Mutations in a minibinder against a salmonid CARD domain-containing protein

The target is a CARD domain-containing protein from Salmoninae.

Target sequence, possibly a single domain: MSFDSAEKQLHSVRKDFVDRVSKSVVDDLLDGLLQQKVINNHEMETVKVIPERAEKAREVIDMVLRKGAVSCLIMKTLLVELDPFLCTTLVLKWSFSQTLQNRHLKLTIQETQVVLLGFYRQ

Starting binder sequence: PLSEDEVLKIEKALKKDVDELVREQGYDDIKILLREDPDTGDWALTFRLTKDGGVKRRLNIILEDGALTDEAKRMMREAMIEQIKKPWNQ

The two are predicted to dock like this:
């Protein structure tokens, strides 16, 4: 799976992300994006002050989409950790997926592609 | 409904159960997060396996349409163990 694939995947889920993501997840996402240096403090503050949830969500995903494929893969990775339920409902490609079910319960096991976070280790 | 303290106890017990296996498989550590979706009541067990300061594998186990019963916890633990045992590039 190439980095170009991550950009297309994130773009394809834009509407569903905007429709479903919570303000608290967006704020946590901003913190993660800042920590990973995808955004700077000015960009984070610009989004953080937006009061309306959907507008806030539009601004963060559009900002990340403009920054290119590596930034999109980082956002996808953060979303998996921050809101695994949203990622289950979004059409995101998994490197592995399996469902285990009996008469009482249903488990879905998903593994995501790993970003090479080592380029920020220095 | 489970309190934050009860969730934390489950996370710690799961980590204790698998710490030795994680190291046997060649990882340095595992980070585990158990969360309930307030909208649906679904549960997610998220974990990442690390080596040399980098995340090598990242997984979710989602329990759909069910309470976090003893059976559900057992099945989630066994699924996590099965995933940890999978071969990976070290």

Nothing here rests on binding measurements; every structure and outcome is a prediction.

The first trial puts tyrosine in place of Ala44, which lies on the binder's second strand against target Pro84 and Phe85. The result is a predicted loss, and the starting design remains the reference. The variant has no reliable placement on the target, perhaps because a ring cannot fit where a methyl group sits.

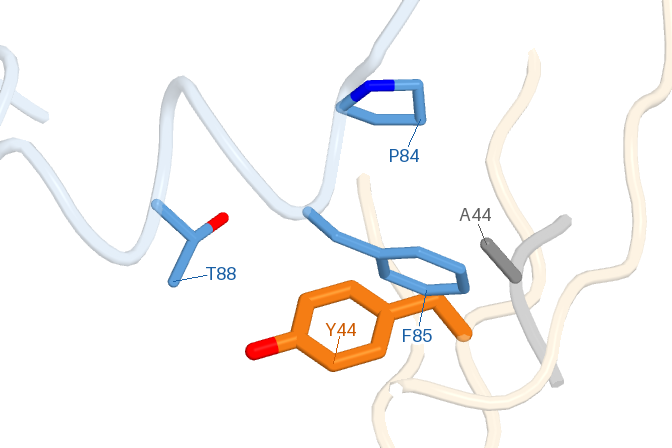
Tyrosine (orange) in place of binder Ala44 (gray), with target Pro84, Phe85 and Thr88 (blue). Throughout, dashed lines are the polar contacts of just the one model drawn; a bond that most other predictions lack is treated as absent in the text.

Trial 2 puts lysine in place of Leu63 and valine in place of Glu64 on the third strand. The leucine touches target Leu107; the glutamate makes backbone and ionic bonds to target Lys106 and a hydrogen bond to Thr108. A large predicted gain makes this variant the reference. The strand slips by one residue along its partner: binder Lys63 now pairs its backbone with target Thr108 and lies against Phe85, while binder Val64 only grazes the target. Binder Val55 gains a backbone bond to target Leu116, and binder Lys31 a salt bridge to target Glu81. The new register probably underlies the gain, though neither mutation can be credited alone.

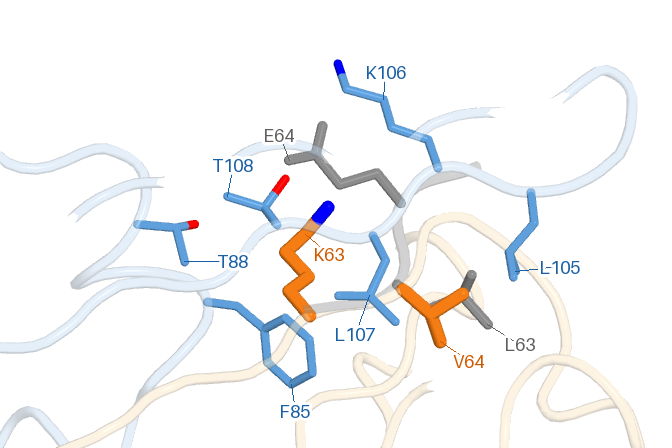
Lysine and valine in place of binder Leu63 and Glu64, with target Phe85, Lys106, Leu107 and Thr108.

Trial 3 tests phenylalanine in place of Leu59, a third-strand residue that nestles against target Thr77, Val80 and Thr112. The predicted loss is large. No dependable complex emerges, suggesting that this site suits a branched aliphatic group better than a larger, rigid ring.

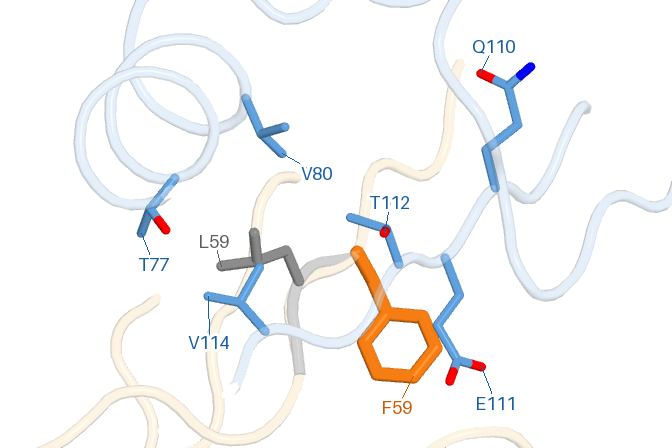
Phenylalanine in place of binder Leu59, overlaid on the reference pose, with target Thr77, Val80 and Thr112.

Trial 4 combines tyrosine in place of Arg57, whose backbone pairs with target Val114, and leucine in place of Val64, which grazes target Leu105 and Lys106. The prediction hardly changes, and neither is kept. The tyrosine covers target Val114 and Leu116 and the leucine reaches Leu107, but lost contacts with target Phe85 and Gln113 may offset this packing.

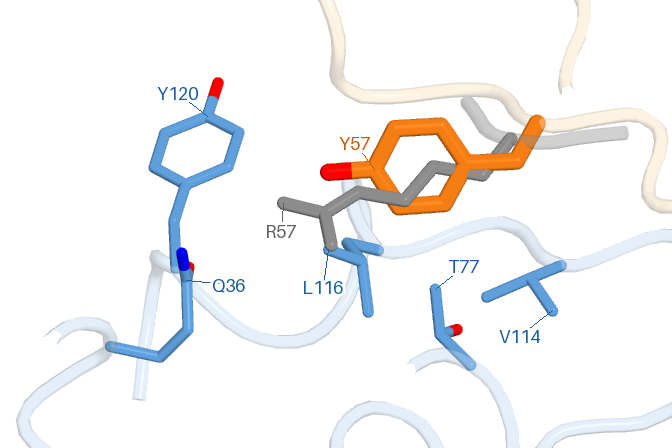
Tyrosine in place of binder Arg57, with target Thr77, Val114 and Leu116.

Trial 5 has phenylalanine in place of Arg58, the salt-bridge partner of target Glu111, and lysine in place of the lightly engaged Val64. A large predicted loss follows, with no trustworthy binding mode. Removal of the charge pair is a plausible cause, but the lysine may contribute.

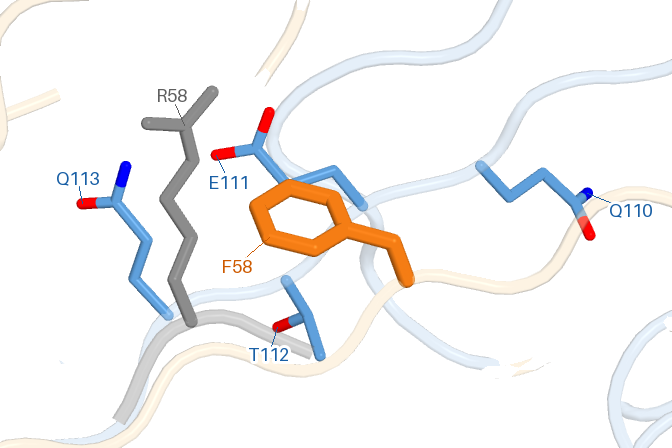
Phenylalanine in place of binder Arg58, overlaid on the reference pose, with target Glu111 and Gln113.

Trial 6 puts isoleucine in place of Lys63, which contacts target Phe85 and Thr108, and asparagine in place of Asp65, a loop residue backbone-bonded to target Lys106. Together they bring a large predicted loss, and the binder's position becomes uncertain. Either the lysine's long reach or the negative charge beside target Lys106 may be needed.

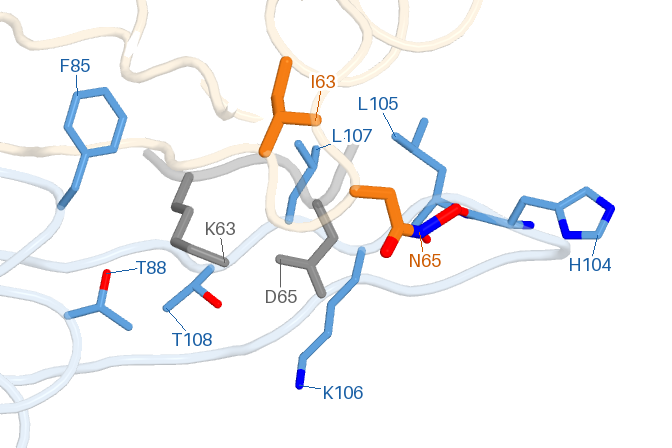
Isoleucine and asparagine in place of binder Lys63 and Asp65, with target Phe85, Lys106 and Thr108.

Trial 7 introduces methionine in place of Asp42 on the second strand and isoleucine in place of Gly54 in a loop. The original residues just brush target Phe85 and Leu116, respectively. The outcome is a large predicted loss with no well-defined complex. Such faint contacts explain little, although the loop may depend on glycine's backbone freedom.

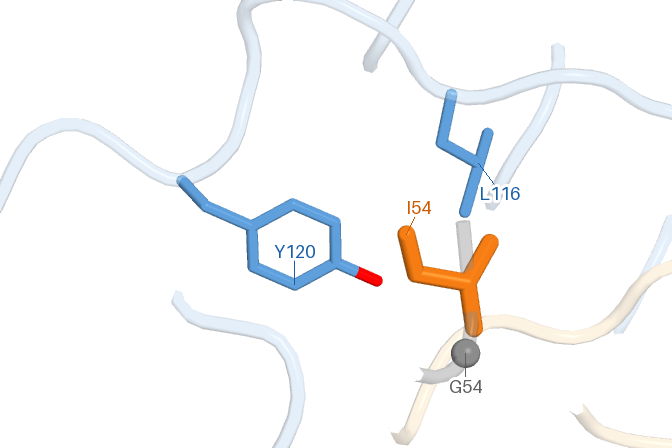
Isoleucine in place of binder Gly54, overlaid on the reference pose, with target Leu116 and Tyr120.

Trial 8 puts glycine in place of Leu33, which rests on target Glu81 from the first strand, and tyrosine in place of Arg58, the partner of target Glu111. The pair gives a large predicted loss. The binder shifts, and its Tyr58 meets target Thr77 and Glu81 and pairs with Thr112, as position 58 does in the starting design. The backbone bond to target Leu116 disappears. A return toward the earlier register may explain the loss, with either mutation responsible.

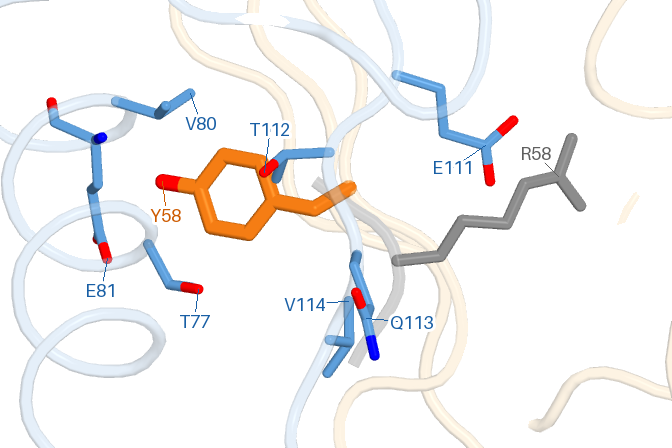
Tyrosine in place of binder Arg58, with target Thr77, Glu81, Glu111 and Thr112.

Trial 9 tests glutamine in place of Arg57, which engages target Val114 through its backbone. This is a predicted gain, and the variant becomes the reference. The glutamine makes the same backbone bond and nothing new, so the contacts do not explain the improvement.

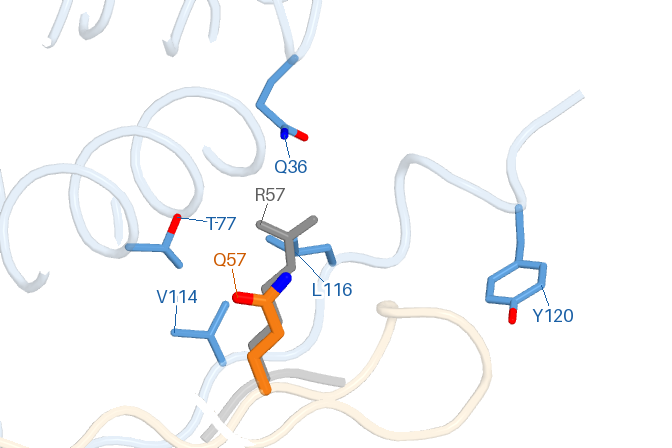
Glutamine in place of binder Arg57, with target Thr77, Val114 and Leu116.

Trial 10 has glutamate in place of Arg35, a first-strand neighbor of target Phe85, and valine in place of Ile61, which sits among target Val80, Pro84, Thr88 and Trp94. The prediction is a large loss, without a credible docked arrangement. Valine may underfill this largely nonpolar hollow, or the charge reversal may be unfavorable near target Glu81.

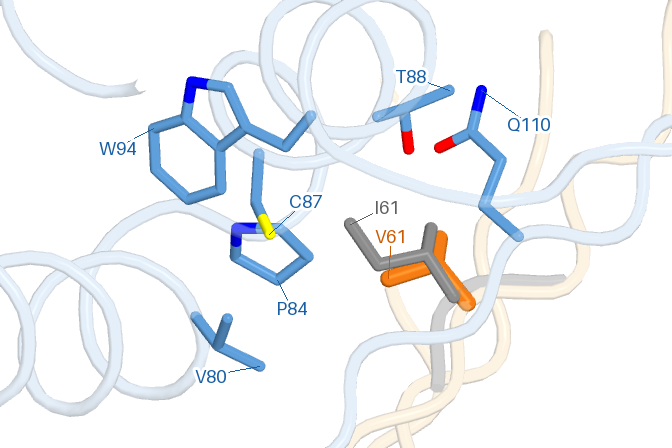
Valine in place of binder Ile61, with target Val80, Pro84, Thr88 and Trp94.

Trial 11 puts proline in place of Asp37, also on the first strand against target Phe85, and threonine in place of Asp65, beside target Lys106. A large predicted loss results, and the binder cannot be placed with confidence. Proline lacks an amide hydrogen and may distort the strand, while threonine removes a charge complementary to the lysine.

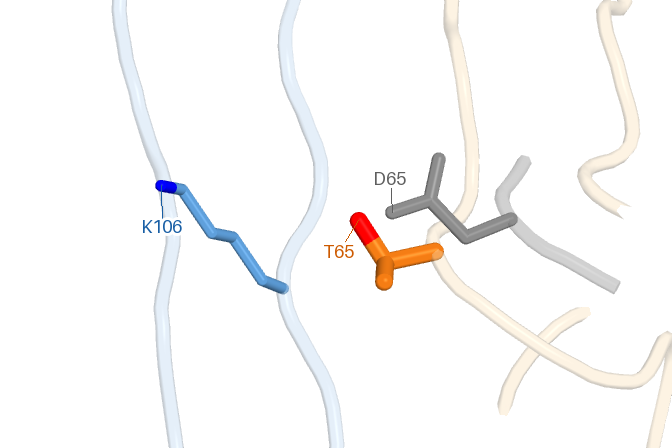
Threonine in place of binder Asp65, with target Lys106.

Trial 12 tries glutamate in place of Asp65, the backbone partner of target Lys106. The predicted effect is negligible, and the reference stands. The longer acid keeps the backbone bond and adds a salt bridge to that lysine, but binder Lys86 loses its bridge to target Glu111, possibly cancelling the benefit.

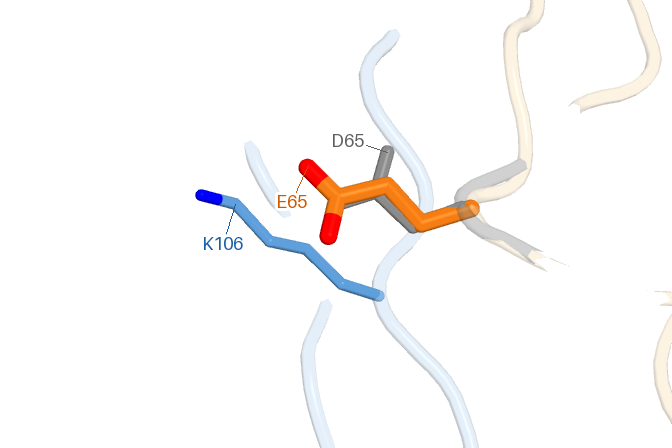
Glutamate in place of binder Asp65, with target Lys106.

Trial 13 puts leucine in place of Asp42, at the fringe of target Phe85. It produces a predicted loss. The leucine scarcely reaches the ring either, and packing elsewhere shifts toward target Leu107. The contacts give no clear cause; a nonpolar group may simply be a poor trade where it finds so little to cover.

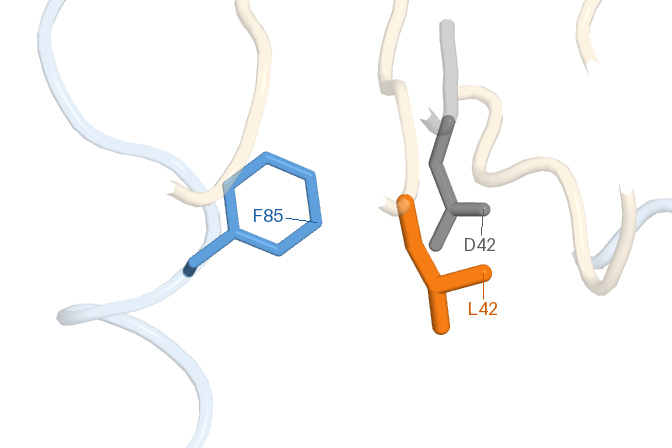
Leucine in place of binder Asp42, with target Phe85.

Trial 14 combines glutamate in place of Asp65, next to target Lys106, with glycine in place of Asn89, a loop residue that skims target Gln113. The prediction stays level, and neither mutation is carried forward. The salt bridge to target Lys106 forms again and the glycine backbone bonds to target Gln113, but binder Gln83 loses a hydrogen bond to target Glu111. Polar contacts seem to be traded without net benefit.

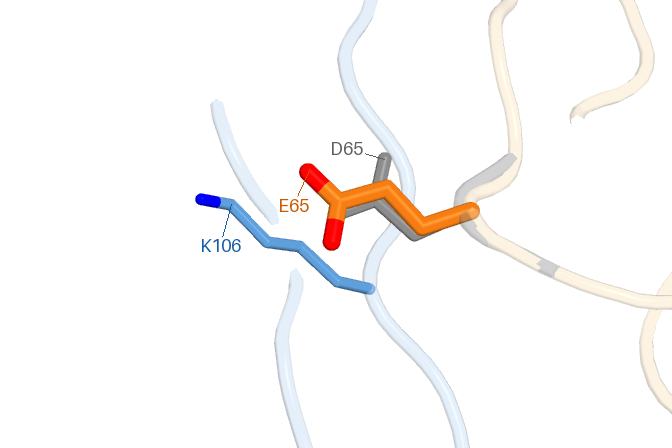
Glutamate in place of binder Asp65, shown with target Lys106.

Trial 15 puts tryptophan in place of both Gln57, paired with target Val114, and Ile61, in the hollow by target Val80 and Trp94. The variant shows a large predicted loss. Both backbone bonds survive, binder Trp57 adds contacts with target Thr77 and Leu116, and binder Trp61 adds a hydrogen bond to target Gln110. These extra contacts do not account for a loss, though crowding of the hollow might.

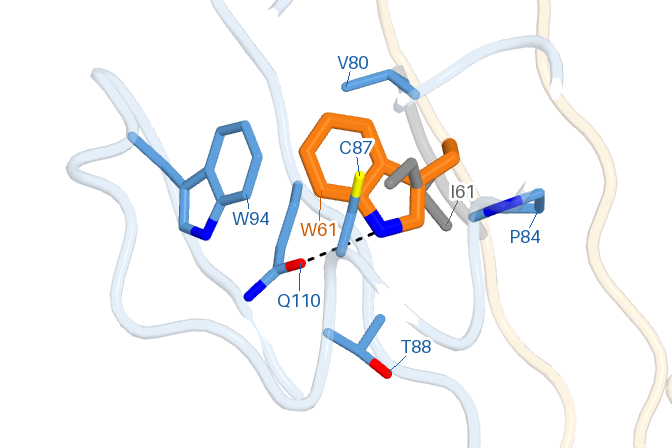
Tryptophan in place of binder Ile61, with target Val80, Pro84, Trp94 and Gln110.

Trial 16 has aspartate in place of Lys31, the first-strand residue bridged to target Glu81, and tyrosine in place of Gln57, opposite target Val114. The outcome is a predicted loss. The tyrosine again covers target Val114 and Leu116, but binder positions 31 and 33 let go of target Glu81. Repulsion between the acids may be responsible, as may giving up the favorable glutamine.

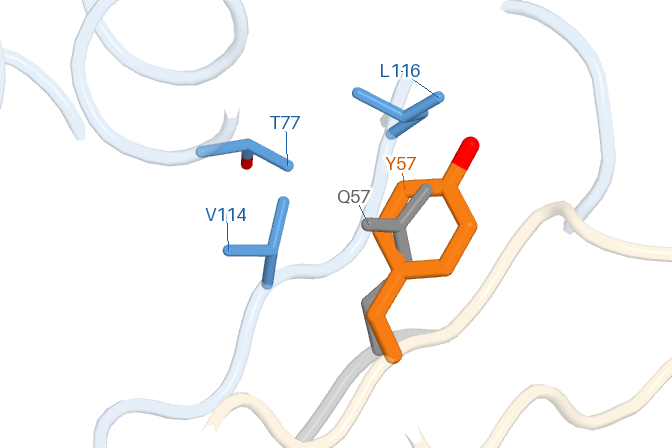
Tyrosine in place of binder Gln57, with target Thr77, Val114 and Leu116.

Trial 17 tests methionine in place of Ile32, a first-strand residue with no persistent target contact. Neither gain nor loss is predicted, and the reference is retained. The methionine also stays clear of the target, while binder Lys31 and Leu33 disengage from target Glu81, which suggests that those contacts are dispensable.

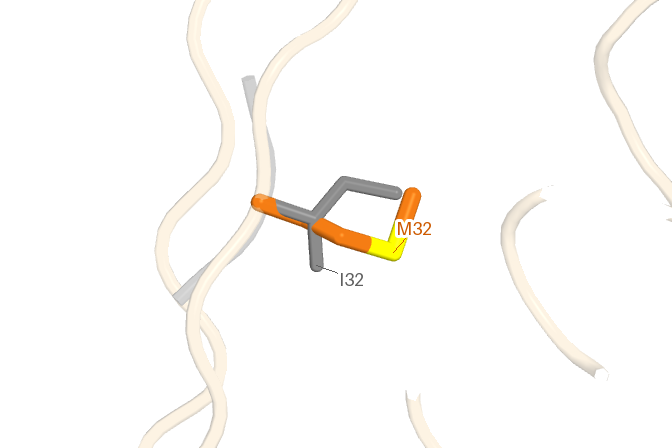
Methionine in place of binder Ile32, with no target residue near enough to draw.

The best design is the reference from trial 9, carrying Gln57, Lys63 and Val64. It shows a large predicted gain over the start and has a confidently modelled interface.

Final binder sequence: PLSEDEVLKIEKALKKDVDELVREQGYDDIKILLREDPDTGDWALTFRLTKDGGVKQRLNIIKVDGALTDEAKRMMREAMIEQIKKPWNQ

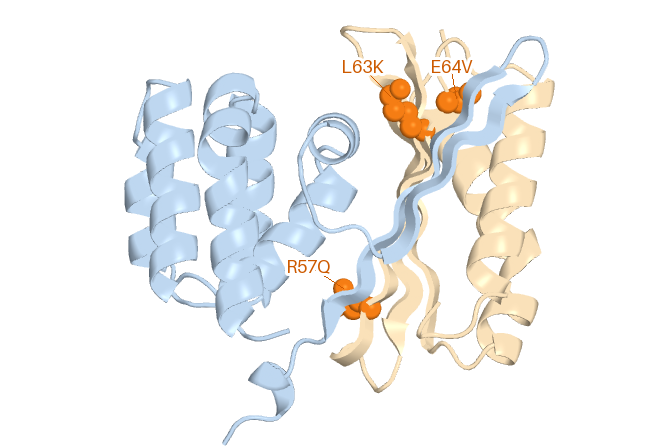
The final complex, with the target pale blue, the binder pale orange and the mutated side chains as orange spheres.

For this target, the predictions favor an extended strand pairing in one register, with binder positions 55, 57, 59, 61, 63 and 65 bonded to the backbone of target Leu116, Val114, Thr112, Gln110, Thr108 and Lys106. Medium-sized aliphatic residues, binder Leu59 and Ile61, fit the helical surface around target Val80, while a small residue at binder position 44 and the long Lys63 lie against target Phe85. Glutamine is preferred to arginine at binder position 57. Arginine at 58 facing target Glu111, and either acid at 65 facing target Lys106, also appear favored, although those charges are removed only in double mutants.

On the binder, the predictions disfavor tyrosine at 44, phenylalanine at 59 and leucine at 42. With the weaker evidence of paired mutations, they also argue against shrinking or enlarging Ile61, replacing Gly54, reversing first-strand charges or putting proline in that strand. Added contacts alone are a poor guide to a predicted gain; keeping the strand register and the fit of its side chains appears to matter more.